Target, the ribonuclease P protein component from Pseudobdellovibrionaceae: MANKVYPLKRSSNFKEAALGGKKQRLSSWITLHIVDSVDTKNYFGITASGKVGNAVIRNKLKRWVRNCVRTEIWPEKLQSKTIVFVFRPQAKESFYYDLKFKEFLELYQKI

Starting design, a 75-residue minibinder: MTKEELRREYARIIEEIMSIIDTIMVGIYFYKIDHKNSEDEEEAEEARRRYKSLERQDDALVRLKMAFFRLKDAA

Folding the sequences together gives this model.
Amino acid sequence: MANKVYPLKRSSNFKEAALGGKKQRLSSWITLHIVDSVDTKNYFGITASGKVGNAVIRNKLKRWVRNCVRTEIWPEKLQSKTIVFVFRPQAKESFYYDLKFKEFLELYQKI
Amino acid sequence: MTKEELRREYARIIEEIMSIIDTIMVGIYFYKIDHKNSEDEEEAEEARRRYKSLERQDDALVRLKMAFFRLKDAA
């Protein structure tokens, strides 16, 4: 049975973990911030600041994460975890504009 | 220290600053959720103050990162 993953709706218990949370560097442009969930459920969040790109770019990246969370297997090591996908600003402004879903998918599958 | 060694040290410092920025971005994300979803007006206002403070810290760290980037380029 595929594991259900929920978008974050309430996060007060996670504020302390934000400063000390575990990190998995997937690439130069995306890091996972990983904390234990407050319950047994799986949660995800997405952060992409204005320094990453305009709203079109940020919404594209959010769609990619939501698509992968919905359609790909949630890794066993991430059971009962809350994951925040952190997209890092890049020096080249066109980086995320030129980026393709396949490149994100390949990194997602290596979690 | 050679110029190449100095450039590598600046690159290491830049990455350390980016790691702190990653954590700040996660904190901003959580406090914005709390601000949006809190039913208690005082809790919502406290969350707003906290993410605004983190946004200022992010801006300062970005400026600091750029200073080290310029030092690396000049080395």

The binder's first helix lies across the target's strands, setting Y29 and F30 against a largely nonpolar patch around target L8 and V84. Basic target residues surround this patch: R25 and R88 pair with acids on the first helix, and K51 with acids on the second. All structures and outcomes here are computed predictions, untested by experiment.

Each variant is compared with the reference, the best design up to that point.

## Variant 1

Problem: Binder I33 touches target R10. I only have budget for variants that improve predicted binding. Does I33->M qualify?

Solution: It doesn't; predicted binding is flat, and the reference stays. Methionine reaches L8 and K9 as well as R10 in the target loop, but the wider contact brings no evident benefit.

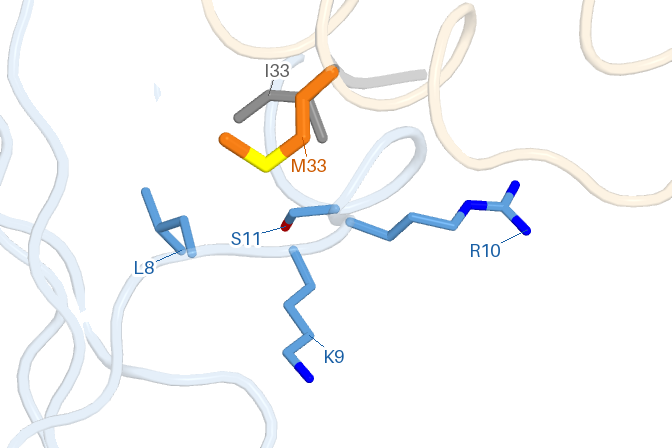
I33->M beside target L8, K9, R10 and S11, with the old side chain gray, the new one orange and target residues blue. Here and below, any dashes link polar atoms that lie close in one sampled model; the text goes by what most predictions agree on, which may be fewer bonds.

## Variant 2

Problem: Start again from binder I33, against target R10. Describe the change in predicted affinity resulting from I33->Y.

Solution: Predicted affinity falls, and the variant cannot be placed reliably. A rigid ring may be too bulky for a spot that accepts isoleucine or flexible methionine.

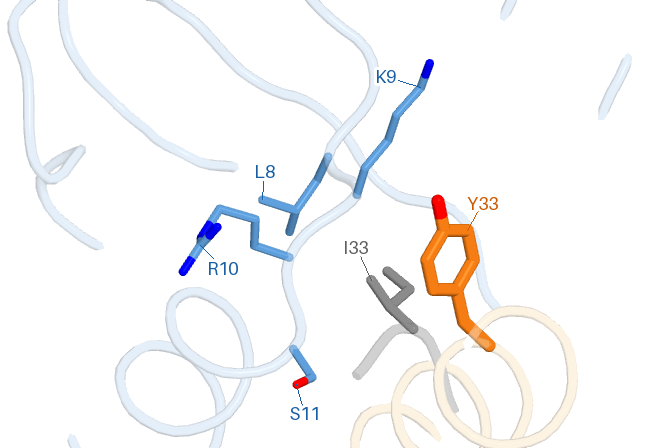
I33->Y beside target L8, K9, R10 and S11.

## Variant 3

Problem: Binder E15 forms salt bridges with target R25 and R88, while Y29 rests against target L8, G45, I46, T47 and V84. What happens to modelled binding in the E15->L/Y29->F variant?

Solution: It is expected to go down, and the binding geometry becomes uncertain. Losing the charge, the tyrosine hydroxyl or both could be responsible.

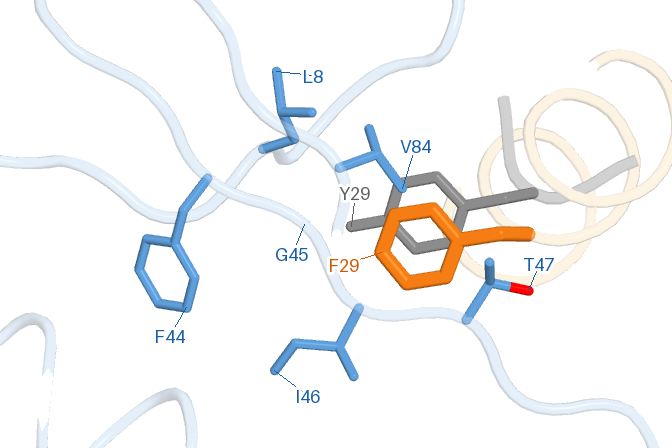
Y29->F among target L8, G45, I46, T47 and V84.

## Variant 4

Problem: Binder F30 contacts target L8, S11, F14, A18 and V84. Would swapping the reference for the F30->R variant improve our hit?

Solution: No, a setback is predicted, with no dependable placement of the binder. Arginine probably suits this mostly nonpolar patch poorly, since burying a charge is costly.

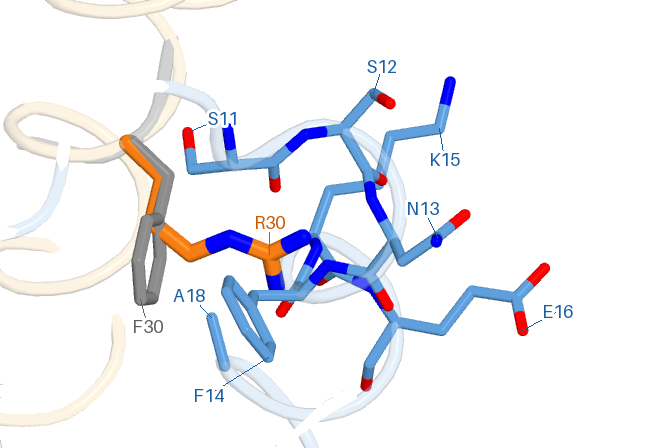
F30->R, laid onto the earlier design's pose, near target S11, F14, K15 and A18.

## Variant 5

Problem: Binder M25 lies against T47 and V86 on the target's strands. Does M25->N earn a place in a budget reserved for predicted gains?

Solution: It does; predicted binding goes up, and this becomes the reference. Asparagine only grazes target T47 and S49, while binder F30 gains contact with target K15. The shorter side chain may let the helix settle differently, but the contacts do not clearly explain the gain.

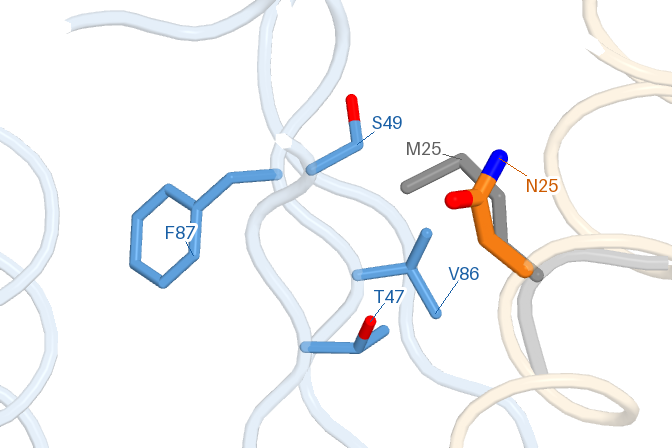
M25->N near target T47, S49 and V86.

## Variant 6

Problem: With N25 in place, binder F30 touches target S11, F14 and K15. Describe the effect of F30->R on predicted affinity now.

Solution: Predicted affinity falls steeply, and again no trustworthy arrangement emerges. The change removes an aromatic partner for target F14 and may put positive charge near target K15.

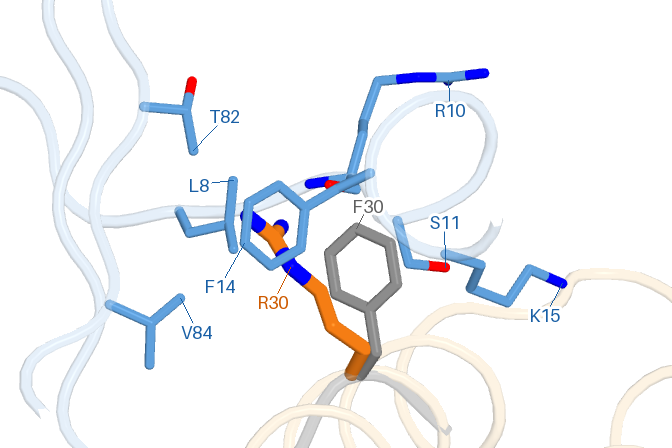
F30->R, laid onto the earlier design's pose, near target L8, S11, F14, K15 and V84.

## Variant 7

Problem: Binder D34 has a hydrogen bond to target S11 and a salt bridge with target K15. What happens to modelled binding in the D34->I variant?

Solution: It is expected to go up sharply, and I34 is carried forward. Isoleucine leans on target F14. Binder F30 trades target S11 and K15 for L19 and V84, and binder V26 leaves target F14. Nonpolar packing here is plausibly worth more than polar bonds that must compete with water.

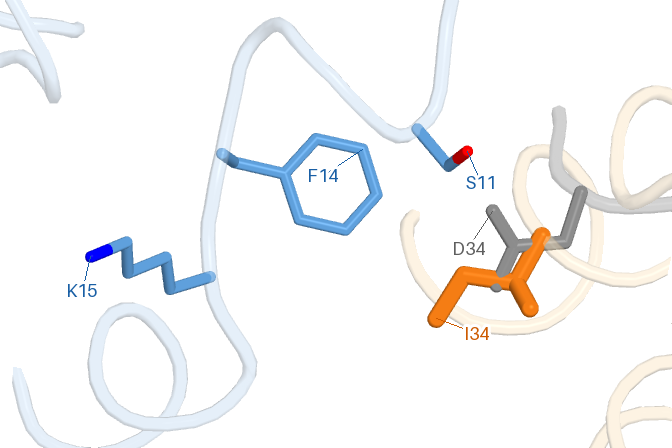
D34->I beside target S11, F14 and K15.

## Variant 8

Problem: Binder M18 touches target R88 and P89, and V62, on the second helix, touches target K51. Would moving to M18->S/V62->Y improve our hit?

Solution: Yes, an improvement is predicted, and both changes enter the reference. Serine keeps the R88 contact, while tyrosine spans K51 and P89. Binder K65 gains a hydrogen bond to the P89 backbone, and binder F69 and F30 reach target Q90 and L8, respectively. The pair may draw the second helix toward the target loop, though this variant cannot apportion the credit.

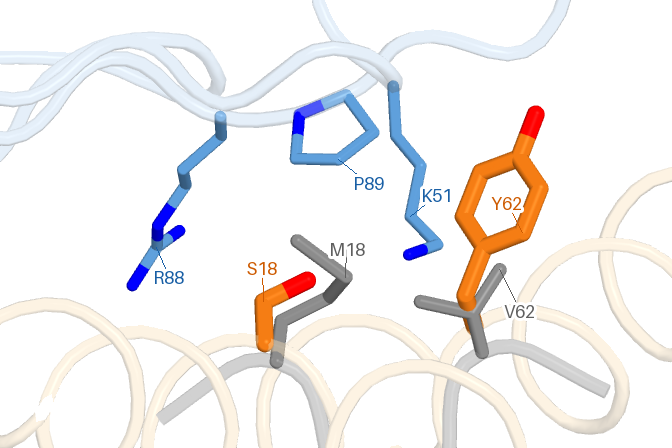
M18->S/V62->Y around target K51, R88 and P89.

## Variant 9

Problem: Binder S19 hydrogen-bonds to target K23. I can only fund predicted improvements. Does S19->D qualify?

Solution: It doesn't; computed binding is flat, so S19 stays. Aspartate keeps the backbone hydrogen bond with K23 but exchanges the other for a salt bridge to target R88. Gain and loss may cancel.

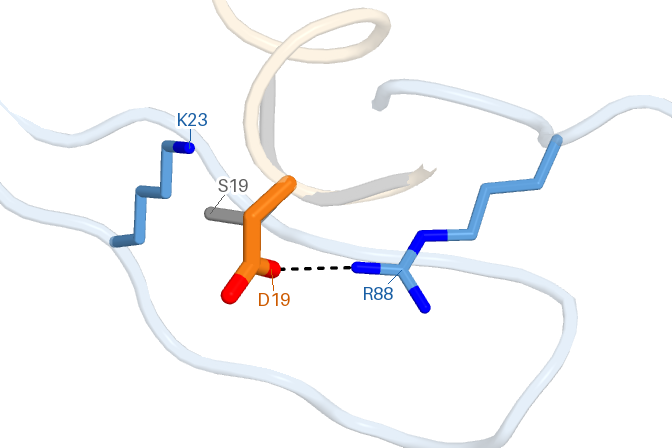
S19->D beside target K23 and R88.

## Variant 10

Problem: Binder S18 sits against target R88. Describe the change in predicted affinity resulting from S18->Y.

Solution: Predicted affinity falls. Tyrosine touches target R88 and P89 and hydrogen-bonds to the P89 backbone, yet binder F69 loses target Q90. The ring may intrude on the second helix's approach to this loop, outweighing its own new contacts.

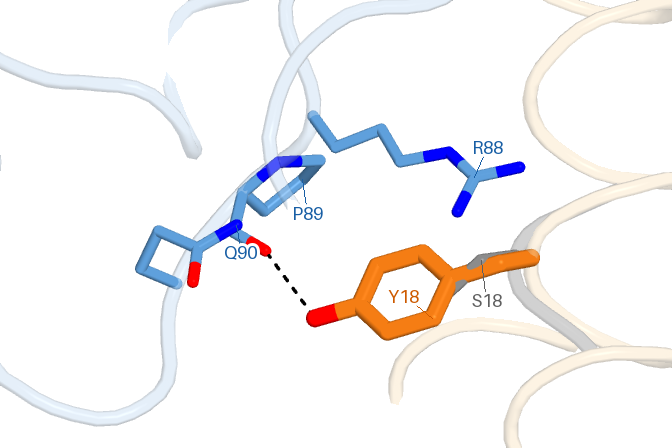
S18->Y beside target R88, P89 and Q90.

## Variant 11

Problem: Binder F30 now nestles among target L8, F14, A18, L19 and V84. What happens to modelled binding in the F30->Y variant?

Solution: It is expected to stay put, and F30 remains. Tyrosine retains only L8 and F14, which suggests that an aromatic ring against these residues can suffice.

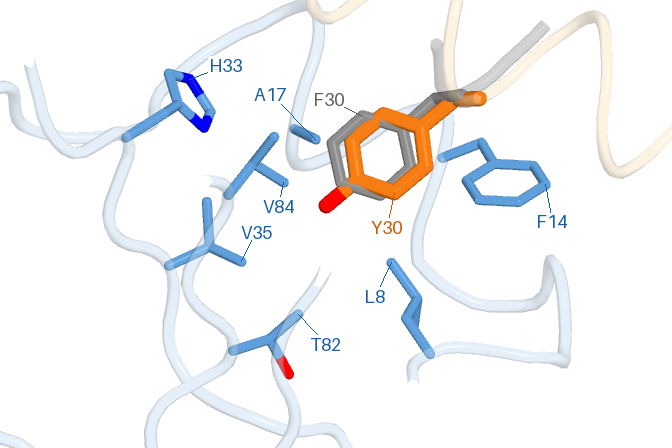
F30->Y near target L8, F14, H33 and V84.

## Variant 12

Problem: Binder F69 meets target Q90 and A91. Would swapping the reference for F69->W improve our hit?

Solution: No, the prediction is a lateral move. Tryptophan adds contact with target P89, but phenylalanine seems to cover this loop well enough already.

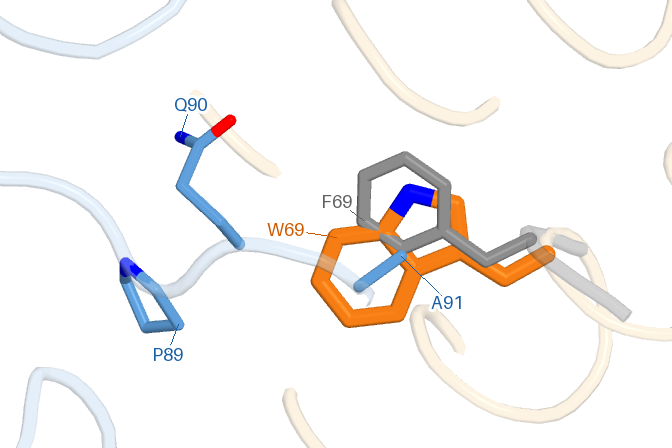
F69->W beside target P89, Q90 and A91.

## Variant 13

Problem: Binder E15 pairs with target R25 and R88, and binder D58 with target K51. On a budget limited to predicted gains, does E15->Y/D58->S qualify?

Solution: It doesn't; predicted binding drops a long way. Neither new residue holds a lasting contact, and binder S18, D22 and F30 each lose an interaction. Removing acids that face basic residues is the likely cause, though their shares cannot be separated here.

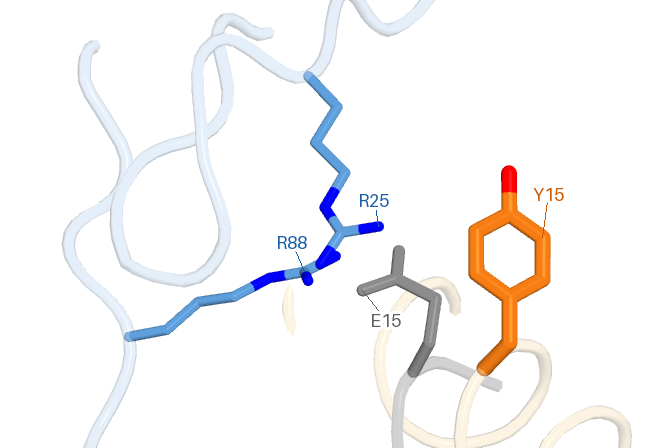
E15->Y near target R25 and R88.

## Variant 14

Problem: Binder Y62 lies against target K51 and P89. Describe how predicted affinity responds to Y62->L.

Solution: Predicted affinity falls sharply. Leucine touches only K51, binder K65 loses its bond to the P89 backbone, and binder F69 leaves target Q90 and A91. Tyrosine's reach to P89, which neither valine nor leucine achieves, appears to support this stretch of the second helix.

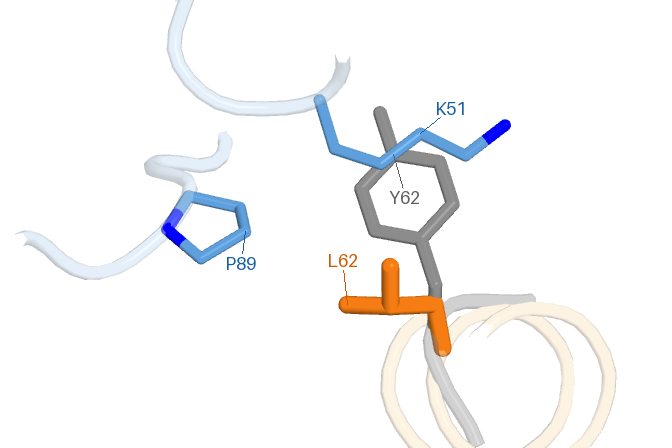
Y62->L beside target K51 and P89.

## Variant 15

Problem: Binder S18 touches target R88, and binder F30 touches target L8, F14, A18, L19 and V84. What happens to modelled binding with S18->V/F30->Y?

Solution: It is expected to go far down. Valine still meets R88, but tyrosine now lies against target F14, K15, E16 and L19, bonding to the E16 backbone. Binder D22 loses its hydrogen bond to target T31. Since F30->Y alone is neutral, suspicion falls on valine, whose branched shape suits helices poorly, or on the combination.

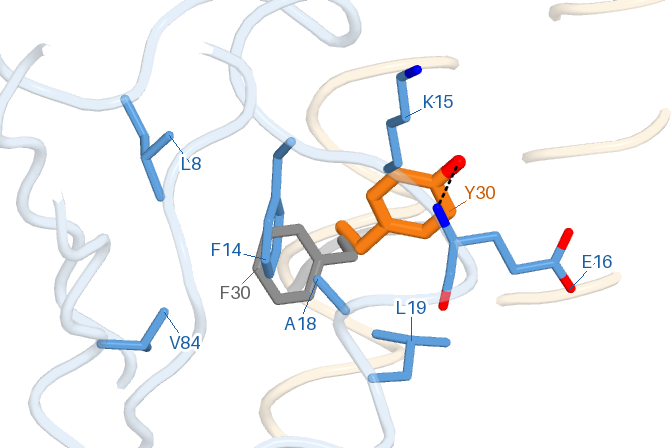
F30->Y among target F14, K15, E16 and L19.

## Variant 16

Problem: Binder S19 bonds to target K23, and binder F69 covers target Q90 and A91. Would adopting S19->D/F69->Y improve our hit?

Solution: No, it is predicted to be a sideways step, and the reference stands. Aspartate again trades a K23 hydrogen bond for a salt bridge with target R88, while tyrosine keeps only A91. Both positions seem to tolerate modest changes.

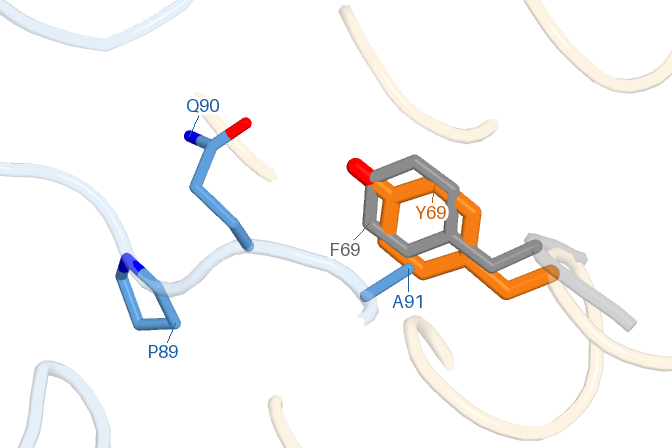
F69->Y beside target P89, Q90 and A91.

## Variant 17

Problem: Binder Y29 contacts target L8, G45, I46, T47 and V84, and binder F69 contacts target Q90 and A91. If only predicted improvements get funded, does Y29->H/F69->I qualify?

Solution: It doesn't; predicted binding goes down. Histidine retains only G45, isoleucine finds no stable partner, and binder K65 loses its bond to target P89. Both smaller side chains cover less of the target, so either could contribute.

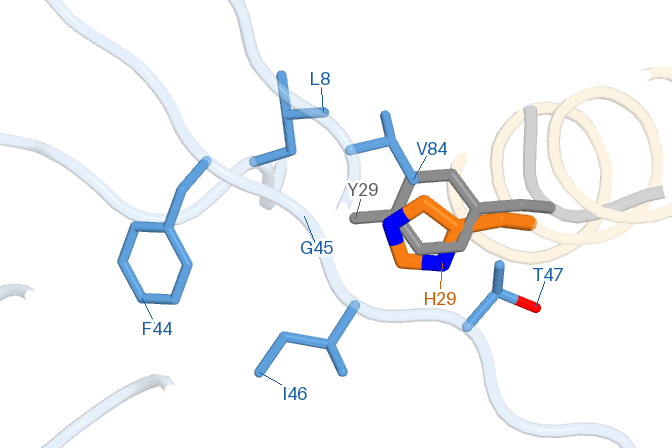
Y29->H among target L8, G45, I46, T47 and V84.

## Variant 18

Problem: Binder E15 lies along target R25 and forms salt bridges with it and target R88. Describe the change in predicted affinity resulting from E15->I.

Solution: Predicted affinity falls heavily. Isoleucine makes no persistent contact, binder S18 and D22 lose their packing against R88, and binder F30 loses target L8. This single change suggests that glutamate both matches the arginines' charge and holds R88 in place for its neighbors.

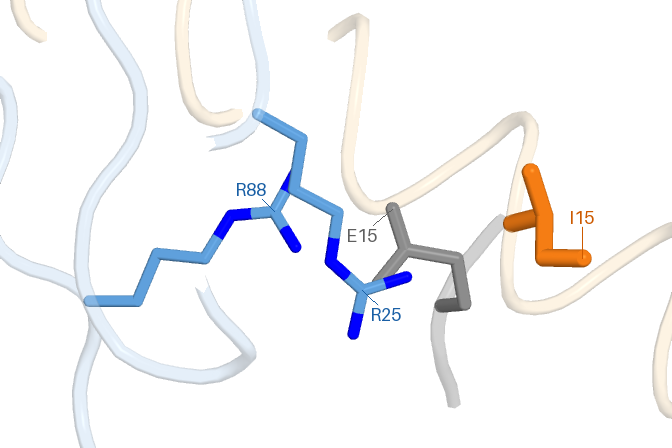
E15->I near target R25 and R88.

## What the target wants

The best design is variant 8, which carries M18->S/M25->N/D34->I/V62->Y and is predicted to bind far better than the start.

Its sequence: MTKEELRREYARIIEEISSIIDTINVGIYFYKIIHKNSEDEEEAEEARRRYKSLERQDDALYRLKMAFFRLKDAA

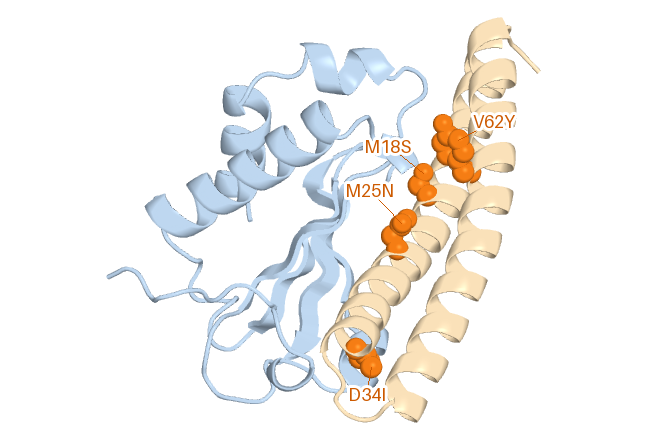
The final complex, with the target pale blue, the binder pale orange and side chains that differ from the start as orange spheres.

The predictions favor a nonpolar center on the binder's first helix: tyrosine at 29 against the target's strands, an aromatic ring at 30 and isoleucine at 34 beside target F14. Position 33 accepts isoleucine or methionine, and position 25 does better with asparagine than methionine.

Around that center, they favor acids facing the target's basic residues. The evidence is clearest for binder E15, against target R25 and R88. Binder D22, D58 and D59 also form salt bridges, but none is tested alone. On the second helix, they favor tyrosine at 62 reaching target P89, accompanied by a small serine at 18 on the first. Position 69 tolerates different aromatic rings, and 19 takes serine or aspartate.

The predictions argue against arginine at binder position 30, tyrosine at 18 or 33, leucine at 62, the S18->V/F30->Y pair and removal of the charge at 15. Extra contacts alone are a poor guide, so judge each side chain also by what its neighbors gain or lose.